Designing a minibinder against a LytTR family domain

The binder covers a patch of phenylalanines, bordered by charged and polar side chains, on a LytTR family DNA-binding domain-containing protein from Bacteroidota. The surface is mostly helical, with a strand and loops at its edges. All structures and outcomes here are computed predictions, and none has been tested experimentally.

Target sequence: QGESVSASHIFVKAERRYFRIQLENILFIEGLKDYVVIQTPEQRIVTKMNLKSIHEMLPKDVFLRTNKSYIVNSNYIASFDNNDVFIGKYEISIGNSYRDAFFEKFFMKNNLSD

Starting binder, 85 residues: SEEKLRILLAIMKIFIDLLREKIEEVKNEDLRKQLEKILKQMSKILAKAEAALEAGDLDSASIYISELYRMRKYIREKIKEDKAQ

Computed backbone of the complex, before any changes:
């Protein structure tokens, strides 16, 4: 079939190997100076990248930047308010300058999945 | 689904708060007053969407929420045009 295909995974380099990470398993990504921490239900994968770089590898309608330190997988948001999103036991803040873009994309995602 | 409509309504409440902040920053008094009137109408339509949802009238709630989104888009476009001057 000649249909366009979205990526279902990414490869990231940790230590001396490349790790395949299924996008559906990523809960959120935290930026820590020179590294990002990719949180999955099973593990945390640490790779030398910045948030901007890893965000470019991800579908931006699903993986939403909430502040300068976090990208969240919107499919895992259990609840939210003006200031925070909750993914399981994790509370992740939404920065002032990120609110409009975050909620615009979150609104469109929920409206379009009809 | 009712759950999706409740989520969209919650997000729209947040959008209205954000719009209020943006409208307060508009320096053109005539435009600001026009947008304030539209925002007041959005609040009334939000209440109608809430009432429709509570009554189980999902079709009406969906229509009201769609109207709210279009009104939000209009306000944002007008503010963007004003800043470009």
């Amino acid at each position: 079939q000649g249909e366009s295909v979205s990526a279902s995974h990414i490869f990231v380099k940790a230590e001396r190997r490349y790790f395949r990470i299924q996008l559906e398993n990523i809960l959120f990504i935290e930026g820590l100076k020179d590294y990002v921490v990719i949180q999955t239900p099973e593990q945390r994968i640490v790779t030398k990248m910045n948030l901007k770089s890893i965000h470019e590898m991800l579908p931006k309608d699903v993986f939403l930047r909430t502040n300068k330190s976090y990208i969240v997988n919107s499919n895992y948001i259990a609840s939210f308010d003006n200031n925070d999103v909750f993914i399981g036991k994790y509370e992740i803040s939404i920065g002032n300058s990120y609110r409009d873009a975050f909620f615009e994309k979150f609104f469109m995602k929920n409206n379009l999945s009809d | 689904s009712e759950e999706k409509l409740r989520i969209l309504l919650a997000i729209m409440k947040i959008f209205i708060d954000l719009l209020r902040e943006k409208i307060e920053e508009v320096k053109n008094e005539d435009l600001r007053k026009q947008l304030e009137k539209i925002l007041k109408q959005m609040s009334k339509i939000l209440a109608k969407a809430e009432a429709a949802l509570e009554a189980g009238d999902l079709d009406s709630a969906s229509i009201y929420i769609s109207e709210l989104y279009r009104m939000r888009k209009y306000i944002r476009e007008k503010i963007k045009e004003d800043k470009a001057q």

The binder lays its first helix across the target's Phe80, Phe103, Phe106 and Phe107, while its third helix reaches Phe107 and the acidic Asp100 and Glu104. Each trial alters the best binder so far, called the parent sequence. Below, every residue numbered 80 or higher belongs to the target, and the others belong to the binder.

The first trial makes the substitution L8F in the first helix, where Leu8 rests against the target's Phe107, Asn110 and Asn111. It is predicted to impair binding. The variant cannot be placed reliably on the target, but a rigid ring may fit this space less well than leucine does.

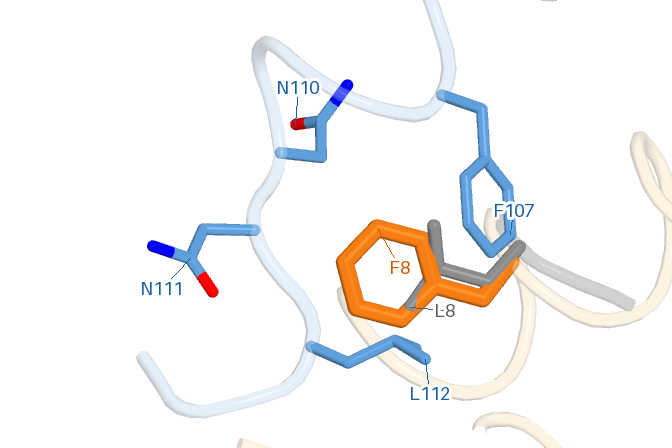
L8F beside target Phe107, Asn110 and Asn111, with the old side chain in gray, the new one in orange and target residues in blue. In every panel, a dashed line is a polar contact in that particular model; the text follows the consensus of the predictions, so the two can differ.

Farther along that helix, L18F replaces a leucine that leans on the target's Arg99. This is expected to hurt badly, and no dependable binding arrangement emerges. Phenylalanine is possibly too bulky for this edge of the site.

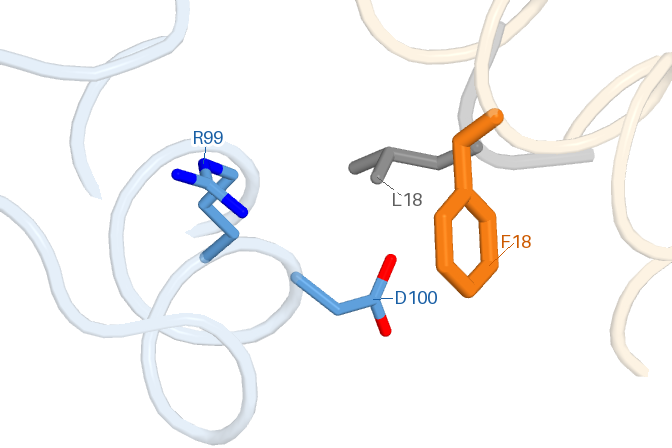
L18F overlaid on the parent's pose, near target Arg99 and Asp100.

The next trial combines I7A, I14L and F15Y. Both isoleucines touch the target's Phe80, Ile14 also meets Asn82 and Phe103, and Phe15 lies against Phe103, Glu104 and Phe107. Binding is predicted to be greatly impaired, with the binder's position left uncertain. Lost nonpolar surface, altered branching or a buried hydroxyl could each be responsible.

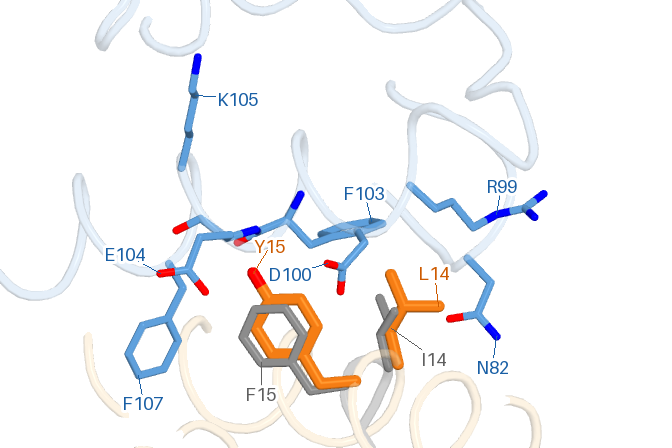
F15Y and I14L overlaid on the parent's pose, with target Asn82, Phe103, Glu104 and Phe107.

K4R changes a lysine near the binder's N terminus that hydrogen bonds to the target's Ser113. Predicted binding is about the same, so the parent sequence stays. Arg4 lies against Asn110 and Asp114 instead, and elsewhere the binder's Lys22 gains a salt bridge to Asp100. This end of the site seems to accept either long, positive side chain.

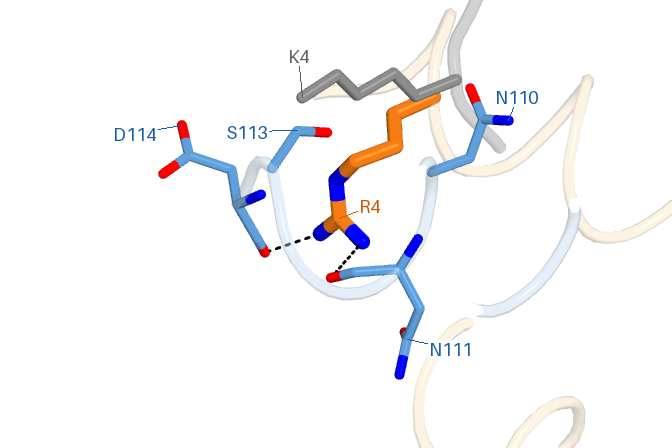
K4R with target Asn110, Ser113 and Asp114.

I11T, F15V and L18V run along one face of the first helix. Ile11 sits among the target's Phe80, Phe103, Phe106 and Phe107, with Phe15 on the same patch and Leu18 at Arg99. Together the substitutions are expected to hurt severely. No reliable complex is modelled, plausibly because smaller side chains, one of them polar, cover the rings poorly.

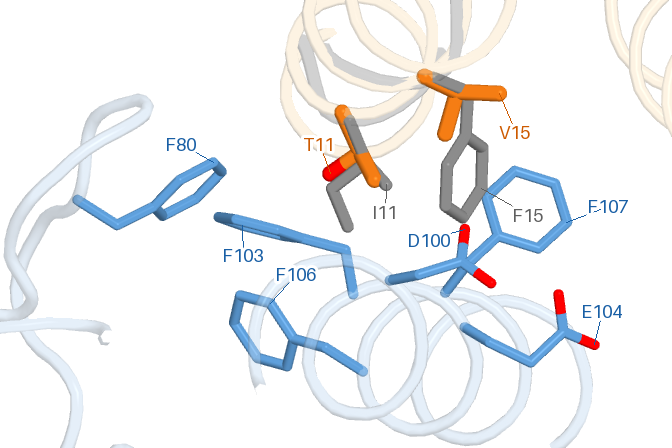
I11T and F15V overlaid on the parent's pose, among target Phe80, Phe103, Phe106 and Phe107.

In the third helix, R72A removes an arginine that forms salt bridges with the target's Asp100 and Glu104. It is expected neither to help nor to hurt appreciably, and is not kept. Ala72 makes no lasting contact and Arg76 loses its bridge to Asp100, but Lys22 pairs with that aspartate and Ile7 reaches Asn110. The new contacts may offset the lost ones.

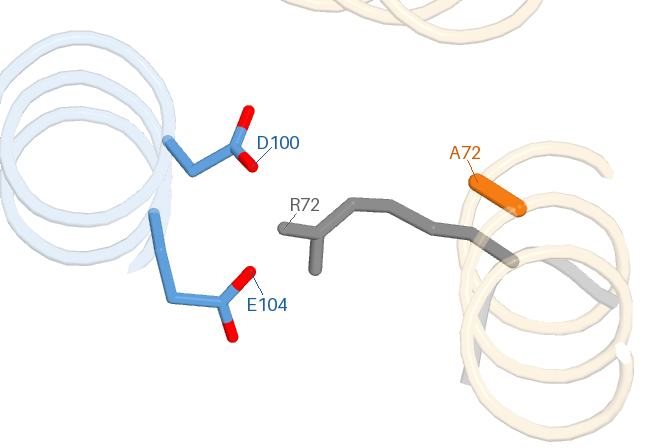
R72A opposite target Asp100 and Glu104.

Another trial joins L8F with F15A and Y69I. All the original residues touch the target's Phe107, and Tyr69 also contacts Met108 and hydrogen bonds to Glu104. The set is predicted to impair binding sharply, leaving no trustworthy placement. Since L8F alone costs less, stripping the rings from positions 15 and 69 probably adds to the damage.

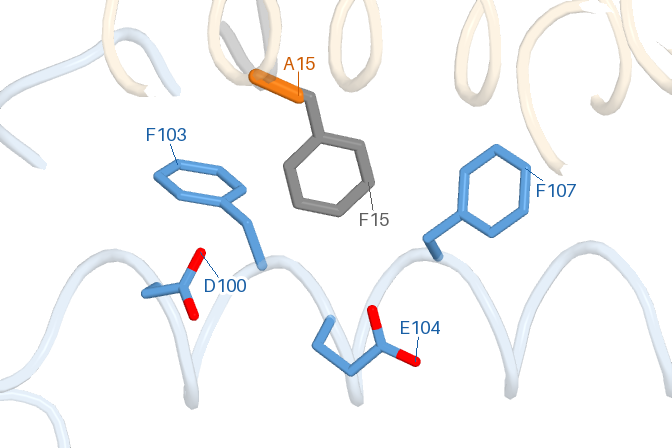
F15A overlaid on the parent's pose, facing target Phe103, Glu104 and Phe107.

K4L, R72Q and R76F replace the lysine at the target's Ser113, the arginine bridging Asp100 and Glu104, and another arginine paired with Asp100. The combination is expected to hurt a great deal. Its contacts cannot be read with confidence, though removing so much positive charge may weaken attraction to the target's acidic residues.

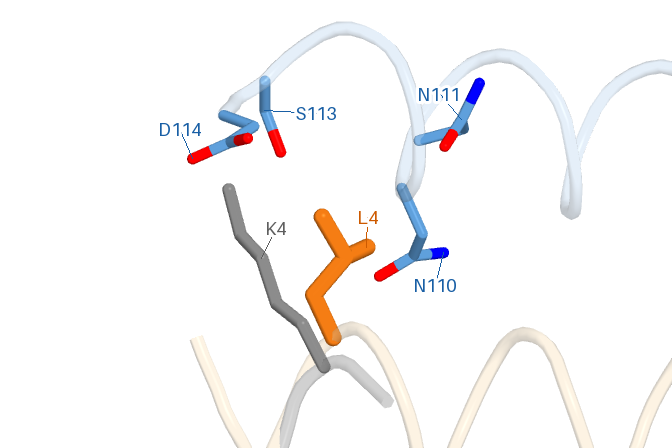
K4L overlaid on the parent's pose, near target Asn111, Ser113 and Asp114.

I7T and I14A alter the isoleucines on the target's Phe80, while I65L alters a third-helix contact with Phe107. A large impairment of binding is predicted, and the binder finds no convincing position. Reduced hydrophobic cover over Phe80 is a possible cause, but it cannot be separated from the change at position 65.

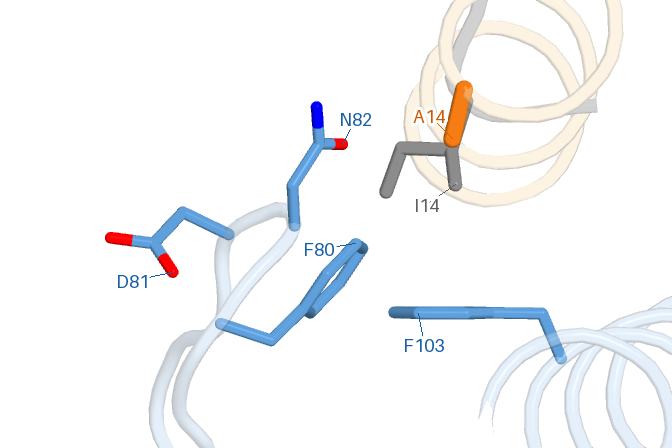
I14A overlaid on the parent's pose, beside target Phe80, Asn82 and Phe103.

R76N, made alone, exchanges the third-helix arginine paired with the target's Asp100 for a short, neutral amide. It is predicted to improve binding and enters the parent sequence. Asn76 has no persistent contact with the target, while Lys22 takes over Asp100 and Ile7 gains Asn110. The aspartate may be better served from the first helix, although the same contacts appear with R72A without benefit, so they do not fully explain the gain.

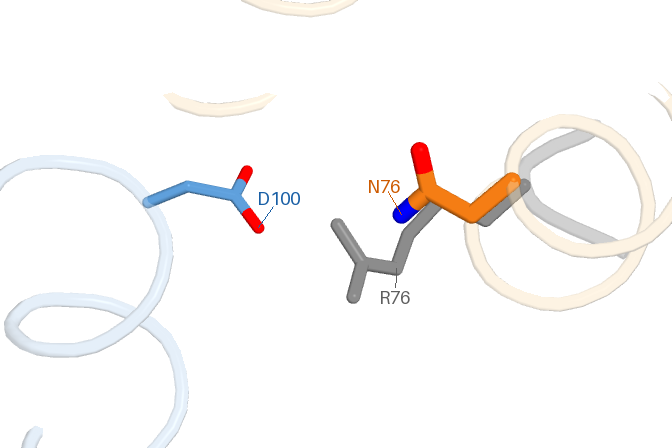
R76N with target Asp100.

On this parent sequence come I14V, L18I and K22R. Ile14 touches the target's Phe80, Asn82 and Phe103, Leu18 touches Arg99, and Lys22 bridges to Asp100. These substitutions are expected to hurt heavily, conservative as they are. With no reliable model of the complex, contacts offer no explanation, and no single substitution can be blamed.

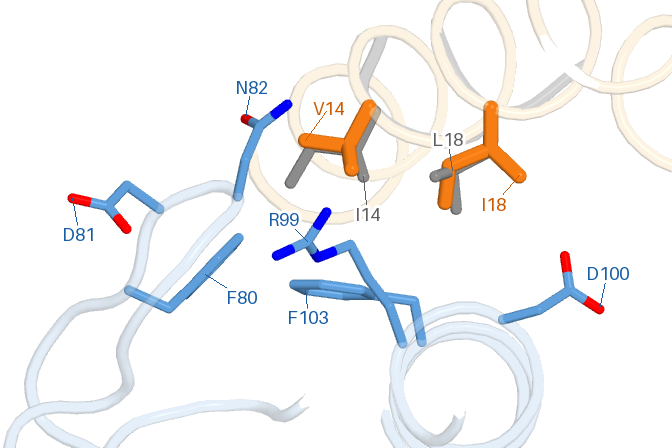
I14V and L18I overlaid on the parent's pose, with target Phe80, Asn82, Arg99 and Phe103.

I7Q, K22Y and R72K change the isoleucine lying on the target's Phe80 and Asn110, the lysine paired with Asp100, and the arginine paired with Asp100 and Glu104. The prediction is strongly impaired binding, with no well-defined arrangement. Tyrosine cannot replace a salt bridge, and glutamine is a more polar partner for Phe80, so either may contribute.

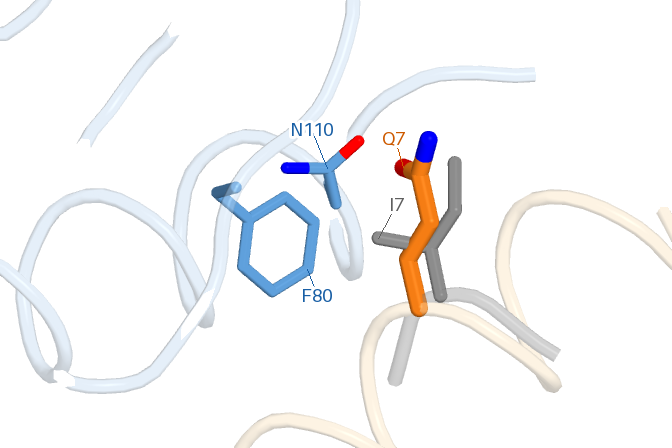
I7Q overlaid on the parent's pose, near target Phe80 and Asn110.

I14V is next tried with F15M and R72W. Ile14 and Phe15 sit side by side over the target's Phe103, reaching Phe80 and Phe107 respectively, and Arg72 bridges to Asp100 and Glu104. This trial is predicted to improve binding greatly, and all three substitutions are carried forward. Val14 keeps the isoleucine's partners, Met15 holds Phe103 and Phe107 but leaves Glu104, and Trp72 lies against Glu104. Elsewhere on the binder, Lys73 forms a salt bridge with Glu104, Leu18 gains Asn82 and Phe103, and Ile11 loses Phe103. Flexible methionine and compact valine may let the helix settle better on the rings, but the credit belongs to the whole set.

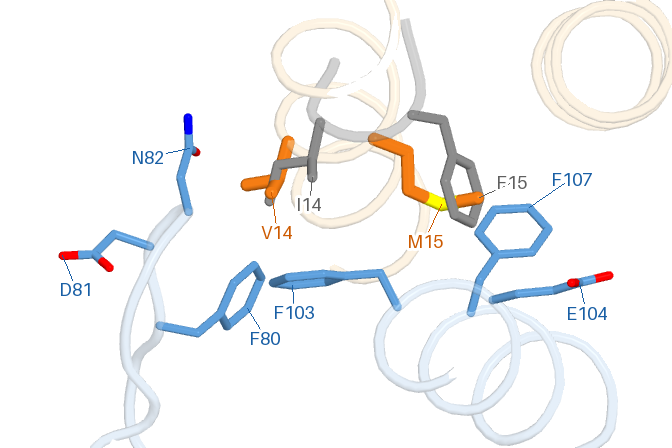
I14V and F15M against target Phe80, Asn82, Phe103 and Phe107.

E2R, K4R and K73R each introduce arginine. Glu2 has no regular partner on the target, and Lys73 pairs with Glu104. Lys4 now hydrogen bonds to the backbone of Asn111 and Ser113 and forms a salt bridge with Asp114. Expected binding is essentially unchanged, and the parent sequence is retained. Arg4 rests on Asn110 and Ser113, while Arg2 and Arg73 make no sustained contact. This suggests that the lost polar links are of modest value or are compensated.

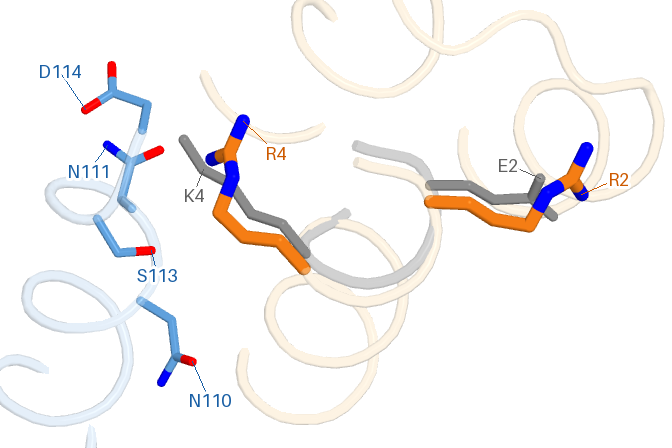
K4R and E2R, with target Asn110, Asn111, Ser113 and Asp114.

K4E, I7K and A10M act on that same Lys4, on Ile7 beside the target's Asn110, and on Ala10, which only grazes Phe80. They are expected to hurt. Glu4 disengages from the target and Lys73 loses Glu104, although Lys7 touches Phe106 and hydrogen bonds to Asn110. Met10 still makes only glancing contact with Phe80. Placing a negative charge near Asp114 is a plausible cause of the decline.

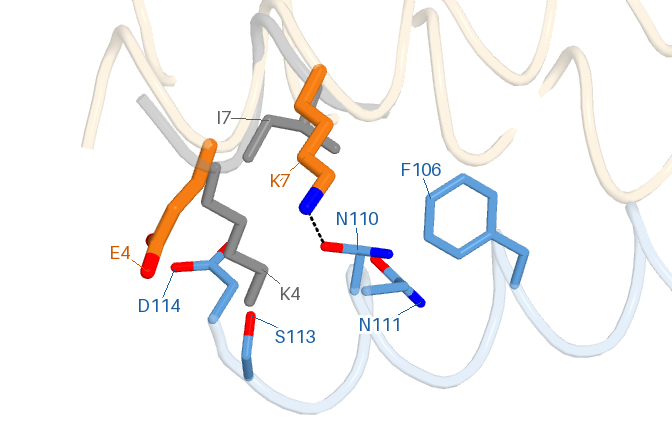
K4E and I7K near target Phe106, Asn110 and Asp114.

I7S, D17T and L18S put small hydroxyl-bearing residues along the first helix. In the parent sequence, Ile7 meets the target's Asn110, Asp17 brushes Asn82, and Leu18 fits against Asn82, Arg99 and Phe103. Binding is predicted to be impaired. All the new side chains merely skim the target, so the loss of packing at positions 7 and 18 is the likeliest reason.

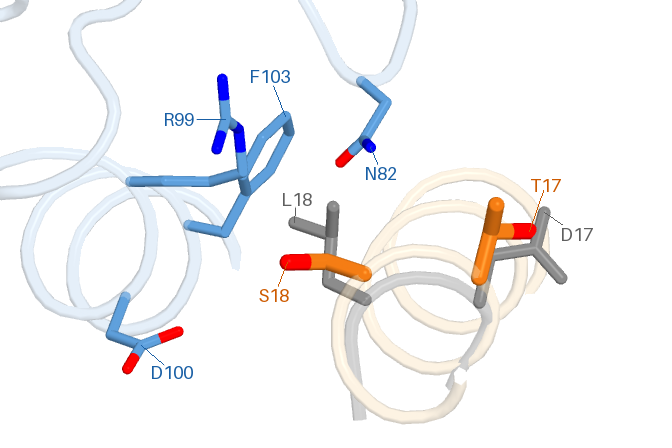
L18S and D17T with target Asn82, Arg99, Asp100 and Phe103.

L18I and K22R are then combined with I63N. Leu18 contacts the target's Asn82, Arg99 and Phe103, Lys22 pairs with Asp100, and Ile63 in the third helix has no stable target contact. The trial is expected to help and becomes the parent sequence. Ile18 retains Arg99 and Phe103, while Arg22 keeps the salt bridge and adds hydrogen bonds to the side chain and backbone of Asn96. Arg22 also comes close to the like charge of Arg99, which a new salt bridge from the binder's Glu21 to Arg99 may offset. This polar network could explain the gain, though I63N is not tested alone. Val14, Ile18 and Arg22 fared very poorly together earlier, so their value appears to depend on the surrounding sequence.

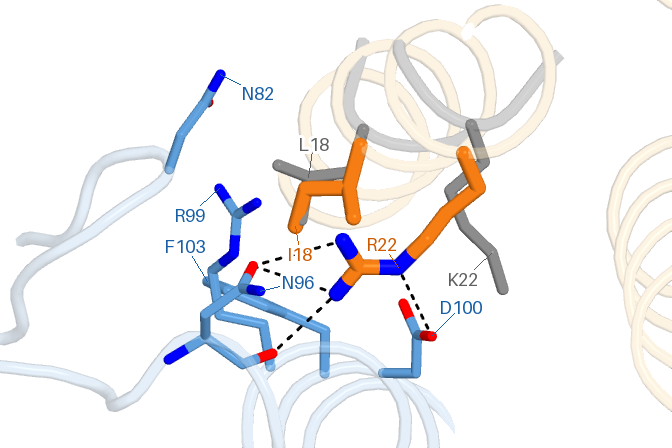
L18I and K22R with target Asn96, Arg99, Asp100 and Phe103.

I18N places an amide where the binder's isoleucine lies against the target's Arg99 and Phe103. The substitution is predicted to impair binding and is set aside. Asn18 touches Arg99 but not Phe103, Glu21 loses its salt bridge, and Arg22 loses its hydrogen bonds to Asn96. A well-fitting aliphatic residue here seems to support the neighbouring polar contacts as well as cover the ring.

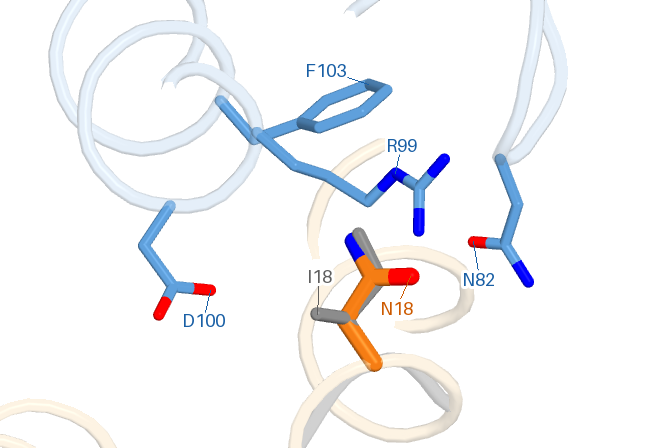
I18N beside target Arg99 and Phe103.

The best design overall carries I14V, F15M, L18I, K22R, I63N, R72W and R76N. It is predicted to bind far better than the starting binder, and its interface is modelled with confidence.

Final sequence: SEEKLRILLAIMKVMIDILRERIEEVKNEDLRKQLEKILKQMSKILAKAEAALEAGDLDSASNYISELYRMWKYINEKIKEDKAQ

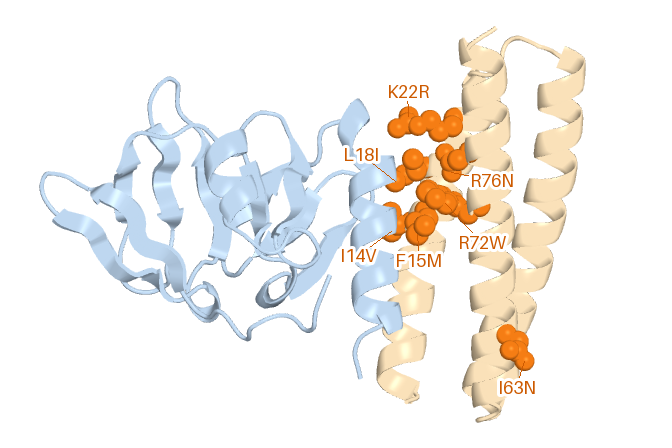
The whole final complex, with the target in pale blue, the binder in pale orange and side chains that differ from the start as orange spheres.

The predictions favor a continuous nonpolar face over the target's Phe80, Phe103, Phe106 and Phe107. The binder supplies it through aliphatic and methionine side chains on the first helix, namely Leu8, Ile11, Met12, Val14, Met15 and Ile18, with Ile65 and Tyr69 meeting Phe107 from the third helix. An aromatic target surface need not call for more rings on the binder: phenylalanine is disfavored at positions 8 and 18, and the largest gain includes replacing it with methionine at 15. Asparagine at 18 is also disfavored, as are the combinations that put alanine, serine or threonine into this face.

Around the rim, the predictions favor the binder's Arg22 facing the target's Asp100 and Asn96, Glu21 facing Arg99, and Tyr69 and Trp72 against Glu104. Position 4 accepts lysine or arginine near Asp114, whereas the sets that neutralize or reverse its charge fare worse. The salt bridges from positions 72, 73 and 76 appear replaceable, and asparagine is preferred to arginine at 76. The favored residues at 14, 18 and 22 are best kept together with Met15, Asn63 and Trp72, since without that group they are predicted to impair binding severely.